Q: The target is Lipoprotein from Bacillus, possibly one domain of it, and the binder is a nanobody. Residues are numbered sequentially along each chain as shown, not by an antibody scheme.

Target: MTRTIWTCLFMLLLATSLCACQSVQQFESKRPSAEEVLALDEQADLFQWGKTVYEANVDWTHQLTVTKDQQLGVIQKTAAKHFHHGTATHLKKGTAIYSVKERNDLLIAELNGQIIIYAAHAEG

Starting binder: QVKLEESGGGLVQAGGSLRLSCAASGSTYDIVVMGWFRQAPGKEREFVADINLETGSTYYADSVKGRFTIYRDNYKNTVYLQMNSLKPEDTAVYYCNALSEYFGNLYWGQGTQVTVSS

Folding the sequences together gives this model.
């Protein structure tokens, strides 16, 4: 009786620890919406491509050498809310978006001959 | 894997019409955008049009607005590009493209030639 009660209490404590870890793990593995990112940083330079949010000026990208690959489309709308595929906070309508040869978690915007690197907010 | 098969290209007189088709097969459940690009000889591949498969929203390059229409069939595995009022400058290889909801999963067709004669 006492061993069985102790085992049940131990399993319950493990379950609560796993739930807490699952909550953190679920948040980390979540594909955040543009609105969720902007709630944390209202000045974020981002766009949604497909269902994935891409953000500029991410620190780990500053040392990368990237090679523009193929055009994937263009920015379709500049807006602060109501994000769909091709909606951007800062990039203007018509800005070309390119894939990157070296990595699948980066996109390039090309504007006036300048390249801006955008990094995905999702684990692929 | 996703496979894209284009058809409907050919030779047409200026002012004429063509309809391109792109059939998607394989693991298509994750495809969220389909579209068309074109590449003329000696030029970079350029965006033509796309359609969001979830919302039905379409977007067109300025050079084709009012002349081209992208749409999909009721089963959402085929997209079409209706090209009207064709001009010689529309001559290119036209590529179908599909974007997965997962980043890095981008698919291309092999292309279909459209030639618009004067």
């Amino acid at each position: 009786m006492t061993r069985t009660i102790w085992t049940c209490l131990f399993m319950l404590l493990l379950a609560t620890s796993l739930c807490a870890c699952q909550s953190v793990q679920q948040f980390e593995s979540k594909r955040p919406s543009a609105e969720e990112v902007l709630a944390l940083d209202e000045q974020a330079d981002l766009f949604q491509w497909g269902k994935t949010v891409y953000e500029a000026n991410v620190d780990w990208t500053h040392q990368l050498t990237v090679t523009k690959d193929q055009q994937l489309g263009v920015i379709q709308k500049t807006a602060a809310k109501h994000f769909h595929h091709g909606t951007a906070t800062h990039l203007k309508k018509g800005t070309a978006i390119y894939s990157v040869k070296e990595r699948n978690d980066l996109l390039i915007a090309e504007l006036n001959g300048q390249i801006i690197i955008y990094a995905a907010h999702a684990e692929g | 894997q996703v496979k894209l098969e284009e058809s409907g290209g050919g030779l047409v007189q200026a002012g004429g019409s063509l309809r391109l088709s792109c059939a998607a097969s394989g693991s298509t459940y994750d495809i969220v955008v389909m579209g068309w690009f074109r590449q003329a000889p000696g030029k970079e591949r350029e965006f033509v049009a796309d359609i969001n498969l979830e919302t039905g929203s379409t977007y067109y390059a300025d050079s084709v607005k009012g002349r081209f229409t992208i749409y999909r069939d009721n089963y959402k595995n085929t997209v079409y590009l209706q090209m009207n009022s064709l001009k010689p400058e529309d001559t290119a290889v036209y590529y179908c493209n599909a974007l997965s909801e997962y980043f890095g999963n981008l698919y291309w067709g092999q292309g279909t030639q459209v030639t618009v004669s004067s």

A: Everything that follows, poses and changes in binding alike, comes from a structure prediction model's confidence in the interface; none of it has been measured in a lab.

Q: The first mutant combines V33->S in CDR1 with G104->P and L106->P in CDR3. Could these substitutions cost the binder some of its grip on the target?

A: No, the predicted grip tightens, and all three carry forward into the new incumbent. The binder shifts on the target. V33 had rested against target H85, while S33 only grazes Q76 and H85. P104 now presses on target L107, where G104 had made just slight contact with target N104. P106 keeps only a light touch on L72, which L106 had packed against. Elsewhere, binder N52 gains a hydrogen bond to Q76, and V32 moves from K51 to H85. A plausible reason is that proline offers L107 a nonpolar surface that glycine lacks, but the three changes came together and can't be ranked.

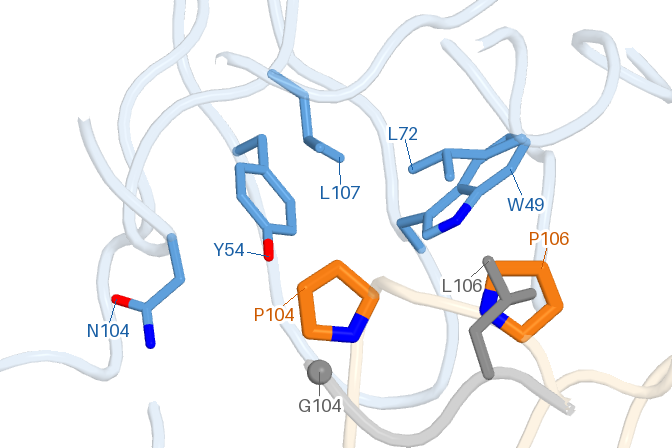
G104->P and L106->P near target residues W49, Y54, L72, N104 and L107, with the old side chains in gray, the new ones in orange, the target's residues in blue, and the old binder laid onto the new pose. Only one of the repeated predictions is pictured each time, with dashes for its possible hydrogen bonds; the text follows the consensus of the predictions, so the two can differ.

Q: Next, from that incumbent: S33->R in CDR1, Y59->I in CDR2 and L99->F in CDR3. Does this mutant help or hurt?

A: It hurts, by a wide margin in the predictions, so the incumbent stays. There, S33 lightly touches Q76 and H85, Y59 lies against V74, K93 and G94, and L99 packs on W49 and H85. With the substitutions, the model can't place the binder reliably, so there are no new contacts to interpret. One suspect is R33, a large charged side chain where a small one had sat, though either of the others could be at fault.

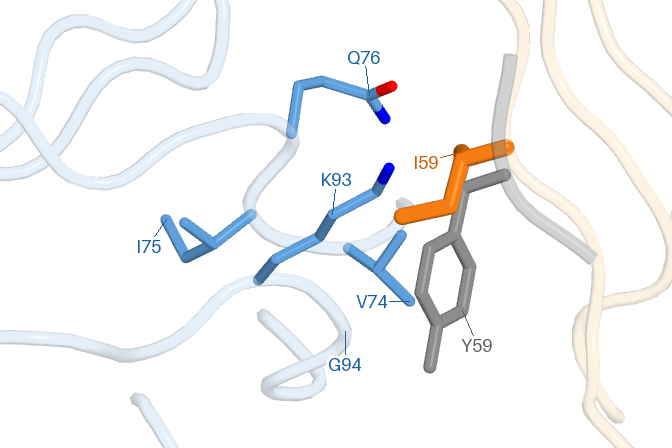
Y59->I near target residues V74, I75, Q76, K93 and G94.

Q: Now T28->V and Y29->S in CDR1, with L99->I in CDR3. Does binding survive these substitutions intact?

A: Yes, and it is predicted to improve, so V28, S29 and I99 join the incumbent. Positions 28 and 29 have no lasting contact with the target before or after. I99 holds the same two neighbors as L99, target W49 and H85, which fits one nonpolar side chain replacing another of equal size. The one listed gain is at T58, whose backbone now hydrogen-bonds to K93. That is thin evidence, and the contacts don't really explain the improvement.

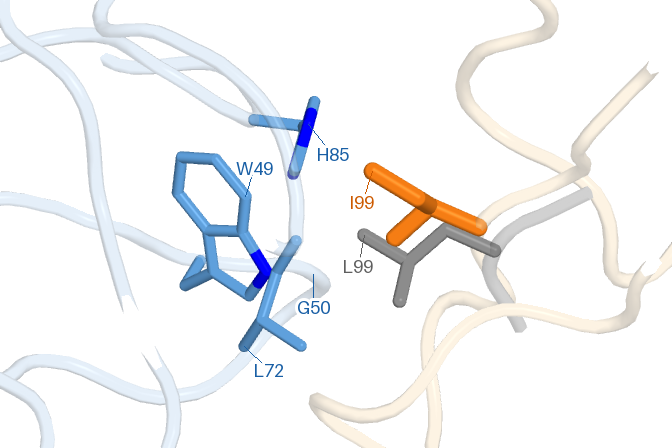
L99->I near target residues W49, G50, L72 and H85.

Q: This mutant takes D50->G in CDR2, plus N97->H and S100->Y in CDR3. Real talk, is it bad news for binding?

A: Yes, predicted binding suffers heavily, and the incumbent is unchanged. D50 had both packed on target Q76 and hydrogen-bonded to it; G50 does neither. N97's faint contact with L72 disappears, and Y100 touches target G50 as lightly as S100 did. Around them, S33 loses its hydrogen bond to Q76 and T58 its backbone bond to K93. Y59 lets go of K93 and bonds to Q76 instead, while Y102 picks up R31. Glycine has no side chain to offer Q76, which probably contributes, but the trio was tested as one.

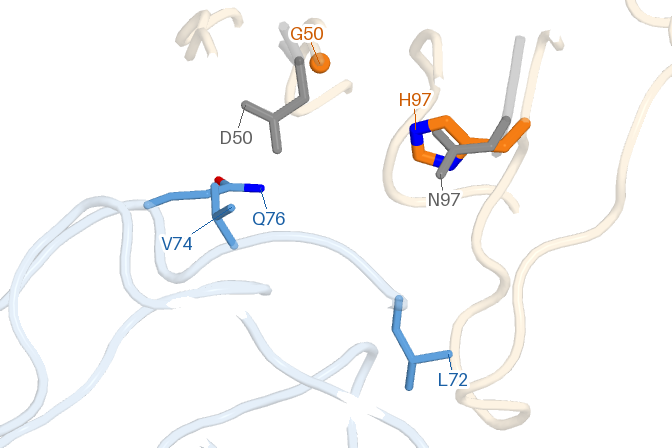
D50->G and N97->H near target residues L72, V74 and Q76.

Q: What about V32->Y in CDR1, Y59->W in CDR2 and I99->H in CDR3? Could they cost the binder some of its grip?

A: Yes, the predicted grip loosens drastically, and the incumbent stands. In it, V32 packs on H85, Y59 covers V74, K93 and G94, and I99 sits against W49 and H85. The mutant has no trustworthy pose, so what replaces those contacts is unknown. H99 may be part of the trouble, since it puts a polar ring where a nonpolar side chain had faced W49. W59 keeps an aromatic ring, yet that doesn't rescue the combination.

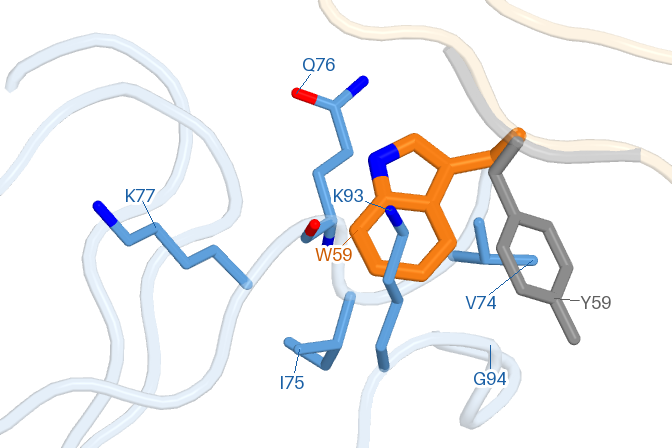
Y59->W near target residues V74, I75, Q76, K77, K93 and G94, with the variant laid onto the earlier design's pose.

Q: Three neighbors in CDR2 come next: D50->N, S57->G and T58->G. Does this mutant help or hurt?

A: It hurts, and the predicted loss is large; none of it is kept. N50 still hydrogen-bonds to Q76 but no longer packs on it. G57 loses S57's light touches on Q76 and K93, and G58 loses the backbone hydrogen bond T58 made to K93. The damage spreads: S33 drops its bond to Q76, N52 its packing there, and P104 its backbone bond to W49. Asparagine resembles aspartate in size but lacks its negative charge, which may matter here, although the two glycines could equally be responsible.

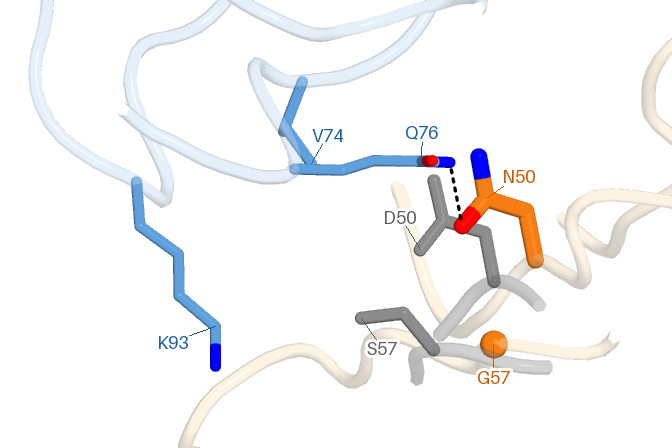
D50->N and S57->G near target residues V74, Q76 and K93.

Q: Does binding survive S33->H in CDR1 together with S100->Q and P104->T in CDR3?

A: No, it weakens severely in the predictions, and the incumbent holds. H33 leans on target H85, giving up the hydrogen bond S33 made to Q76. Q100 loses the slight contact with target G50. T104 still packs on L107, but the backbone bond that P104 made to W49 is gone, as is T58's to K93. Y102 gains packing on K51, evidently not enough to compensate. Histidine is much bulkier than serine, so crowding at 33 is one possible cause among the three.

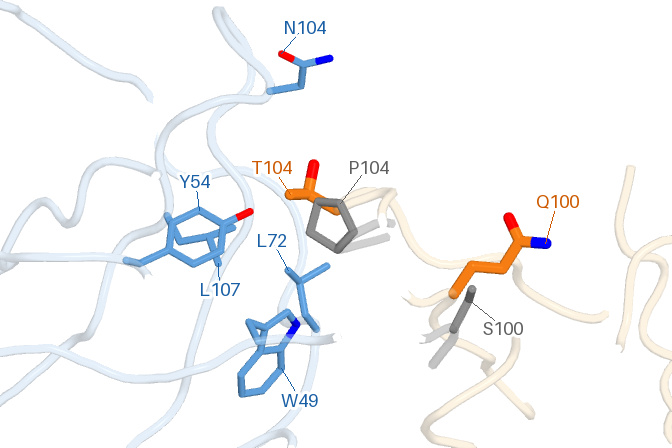
P104->T and S100->Q near target residues W49, Y54, L72, N104 and L107.

Q: Now S33->A in CDR1, with N52->D and S57->H in CDR2. Real talk, bad news for binding?

A: Yes, predicted binding suffers badly, and nothing is carried forward. A33 packs on H85 but loses the bond to Q76, as expected of a side chain that can't hydrogen-bond. N52 had bonded to Q76, packed on it, and bonded to the backbone of H85; D52 merely skims H84 and H85. H57 keeps a faint touch on Q76 and loses the one on K93. I99 also comes away from W49, and the backbone bonds of T58 and P104 vanish. New contacts from E101 and Y102 to target R31 don't offset this.

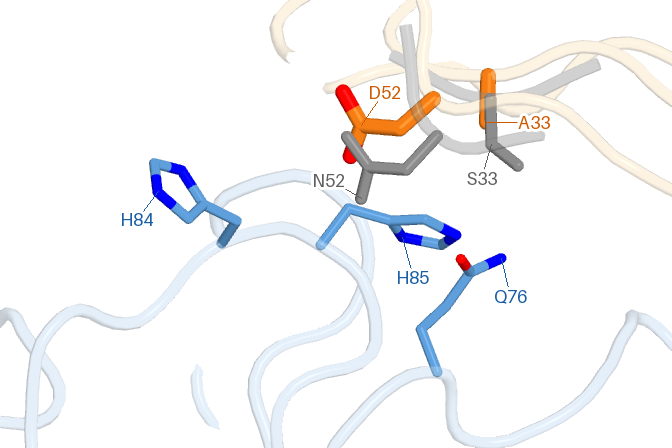
N52->D and S33->A near target residues Q76, H84 and H85.

Q: Could T55->V in CDR2, with E101->K and N105->D in CDR3, cost the binder some of its grip?

A: Yes, the grip is predicted to loosen, though less drastically than in the mutant just before, and the incumbent remains. V55 packs on H84 just as T55 did. K101 retains both the backbone-to-backbone hydrogen bond with target K51 and the packing on it. D105 loses N105's light contacts with L72 and S99. N97 gains a bond to the backbone of L72, while T58 and P104 lose their backbone bonds to K93 and W49. The likeliest problem is charge, since K101 sets one lysine beside another, but the test doesn't isolate it.

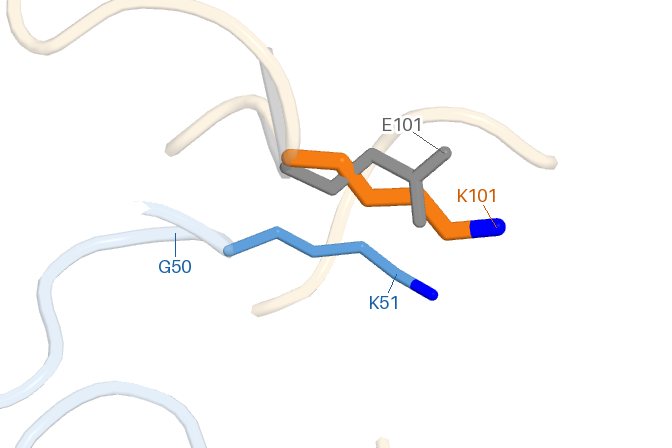
E101->K near target residues G50 and K51.

Q: Next come S33->T in CDR1, and I99->L and Y102->S in CDR3. Does this mutant help or hurt?

A: It hurts, with a large predicted drop, so all three are discarded. T33 only brushes Q76 and H85, without the hydrogen bond S33 made. L99, a return to the starting residue, stays on W49 but loses H85. S102 trades a weak touch on R31 for one on K51. N52 loses its contacts with Q76 and P104 its packing on L107, while S57 gains a hydrogen bond to K93. Threonine can hydrogen-bond as serine does, so its extra bulk may be what interferes, if position 33 is the cause at all.

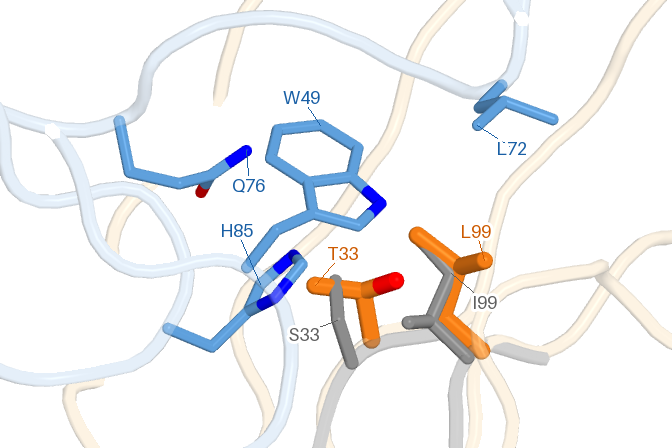
I99->L and S33->T near target residues W49, L72, Q76 and H85.

Q: Does binding survive S33->M in CDR1 with S100->T and P106->L in CDR3?

A: No, it is predicted to weaken greatly, and the incumbent stays put. M33 packs on H85 and loses the bond to Q76, which suits a long nonpolar side chain. T100 touches target G50 as slightly as S100 did. L106, another return to the starting residue, packs on L72 just as P106 does. I99 gains L72, and Y102 gains R31 and K51, yet P104 loses both W49 and L107, and T58 loses K93. More packing in places doesn't mean a better predicted interface overall.

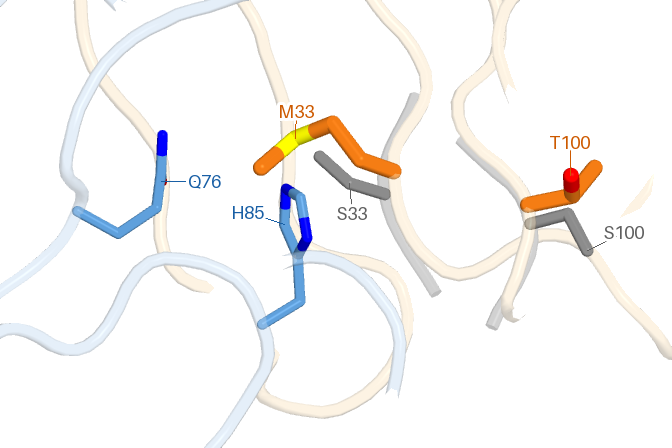
S33->M and S100->T near target residues Q76 and H85.

Q: This one has T55->I and Y59->L in CDR2, and S100->T in CDR3. Real talk, is it bad news?

A: Yes, predicted binding suffers, though not by the widest of margins, and the incumbent is kept. I55 still packs on H84, and T100 still barely meets target G50. L59 holds on to V74 and K93 but loses G94. S33's bond to Q76 and T58's backbone bond to K93 also go. Leucine is nonpolar like much of tyrosine but has no aromatic ring, which may be why it covers less here.

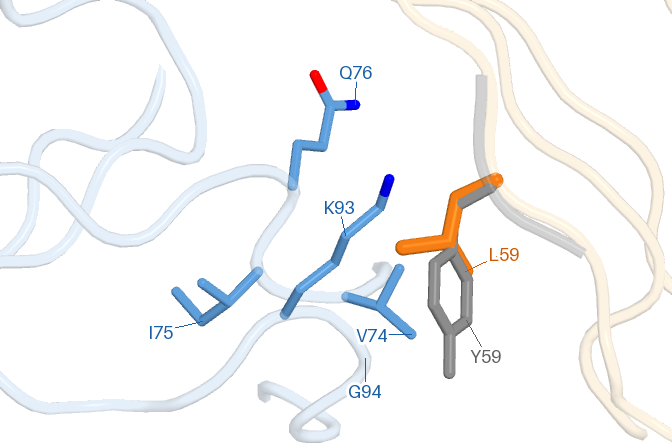
Y59->L near target residues V74, I75, Q76, K93 and G94.

Q: Could D50->S, E54->D and T58->Y, all in CDR2, cost the binder some of its grip?

A: Yes, the predicted grip loosens clearly, and the incumbent stands. S50 has only passing contact with V74 and Q76 in place of D50's hydrogen bond and packing. D54 loses everything E54 had: the salt bridge with target K51 and the bond to the backbone of H85. Y58 keeps the backbone bond to K93, while P104 loses its own to W49. Aspartate carries the same charge as glutamate on a shorter side chain, so reach is a reasonable explanation at 54, though S50 may share the blame.

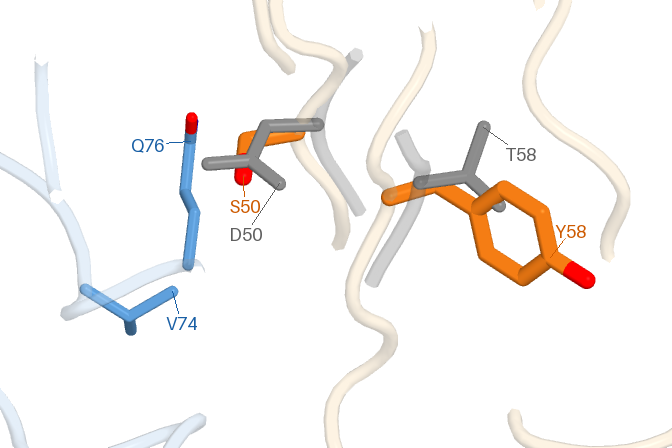
D50->S and T58->Y near target residues V74 and Q76.

Q: Now D50->E and N52->A in CDR2, with E101->A in CDR3. Help or hurt?

A: Neither: predicted binding is about the same, and the incumbent is retained. E50 keeps the hydrogen bond to Q76 and adds one to the backbone of V74. A52 still packs on Q76 but loses N52's hydrogen bonds. A101 keeps the backbone-to-backbone bond with K51 and the packing. E54 gains contacts with H84 and F47 packs on Q71, while S33 loses Q76 and P104 loses W49 and L107. Glutamate preserves the negative charge at 50, which may help the gains balance the losses.

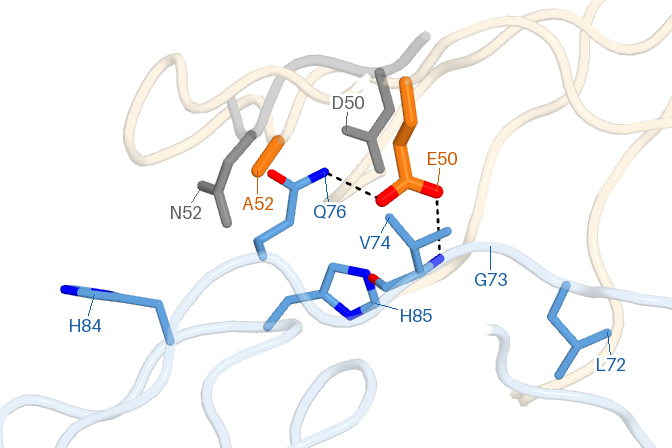
D50->E and N52->A near target residues L72, G73, V74, Q76, H84 and H85.

Q: Does binding survive Y59->R in CDR2, with S100->I and Y102->F in CDR3?

A: No, it is predicted to weaken drastically, and the incumbent is untouched. The model finds no dependable pose, so Y59's contacts with V74, K93 and G94 have no readable replacement. S100 and Y102 had made only slight contacts, with target G50 and R31. R59 would bring a positive charge toward K93, a likely source of repulsion, but the other two changes can't be excluded.

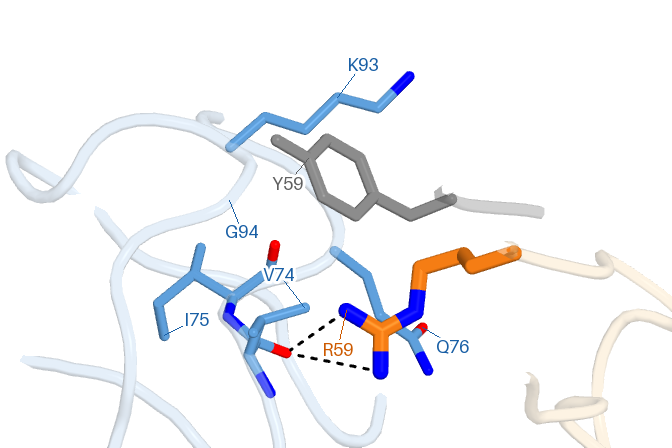
Y59->R near target residues V74, I75, Q76, K93 and G94.

Q: So which design ends up on top?

A: The incumbent set by the third mutant. It differs from the start by T28->V, Y29->S, V33->S, L99->I, G104->P and L106->P, and its predicted binding is far better than the starting design's.

Final binder: QVKLEESGGGLVQAGGSLRLSCAASGSVSDIVSMGWFRQAPGKEREFVADINLETGSTYYADSVKGRFTIYRDNYKNTVYLQMNSLKPEDTAVYYCNAISEYFPNPYWGQGTQVTVSS

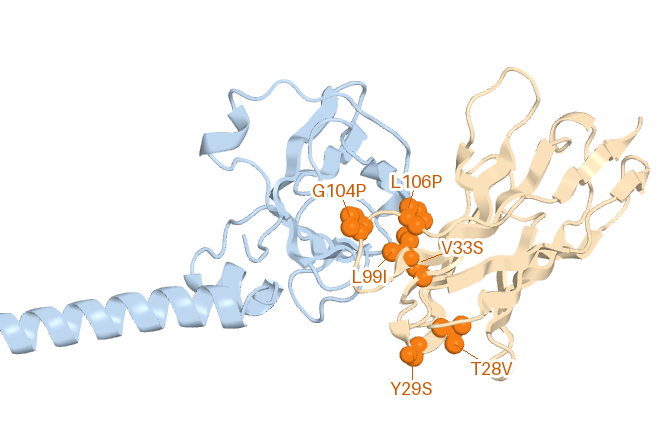
The whole final complex, with the target in pale blue, the binder in pale orange, and the side chains that differ from the start as orange spheres.

Q: What does this target want from a binder?

A: The predictions favor a polar, partly acidic CDR2 flanked by nonpolar contacts. At 50, they favor an acid facing target Q76: glutamate held level, while glycine, asparagine and serine all appeared in weaker mutants. At 54, glutamate reaches K51, and the shorter aspartate lost that contact in its single test. At 59, tyrosine covers V74, K93 and G94; isoleucine, leucine, tryptophan and arginine all came with losses.

At 33, small, polar serine is favored, and arginine, histidine, alanine, threonine and methionine all sat in much weaker mutants. At 99, isoleucine suits W49 and H85 better than phenylalanine, histidine or leucine appeared to. Prolines at 104 and 106, near L107 and L72, arrived with an improvement, and replacing either coincided with a large loss.

Some positions look more forgiving. Alanine at 52 and 101 was tolerated in one combination, so those side chains may not be essential, but aspartate at 52 and lysine at 101 came with losses. Extra positive charge near K51 or K93 is best avoided. Since every substitution was tested in a group of three, these are leanings, and single changes would be needed to separate them.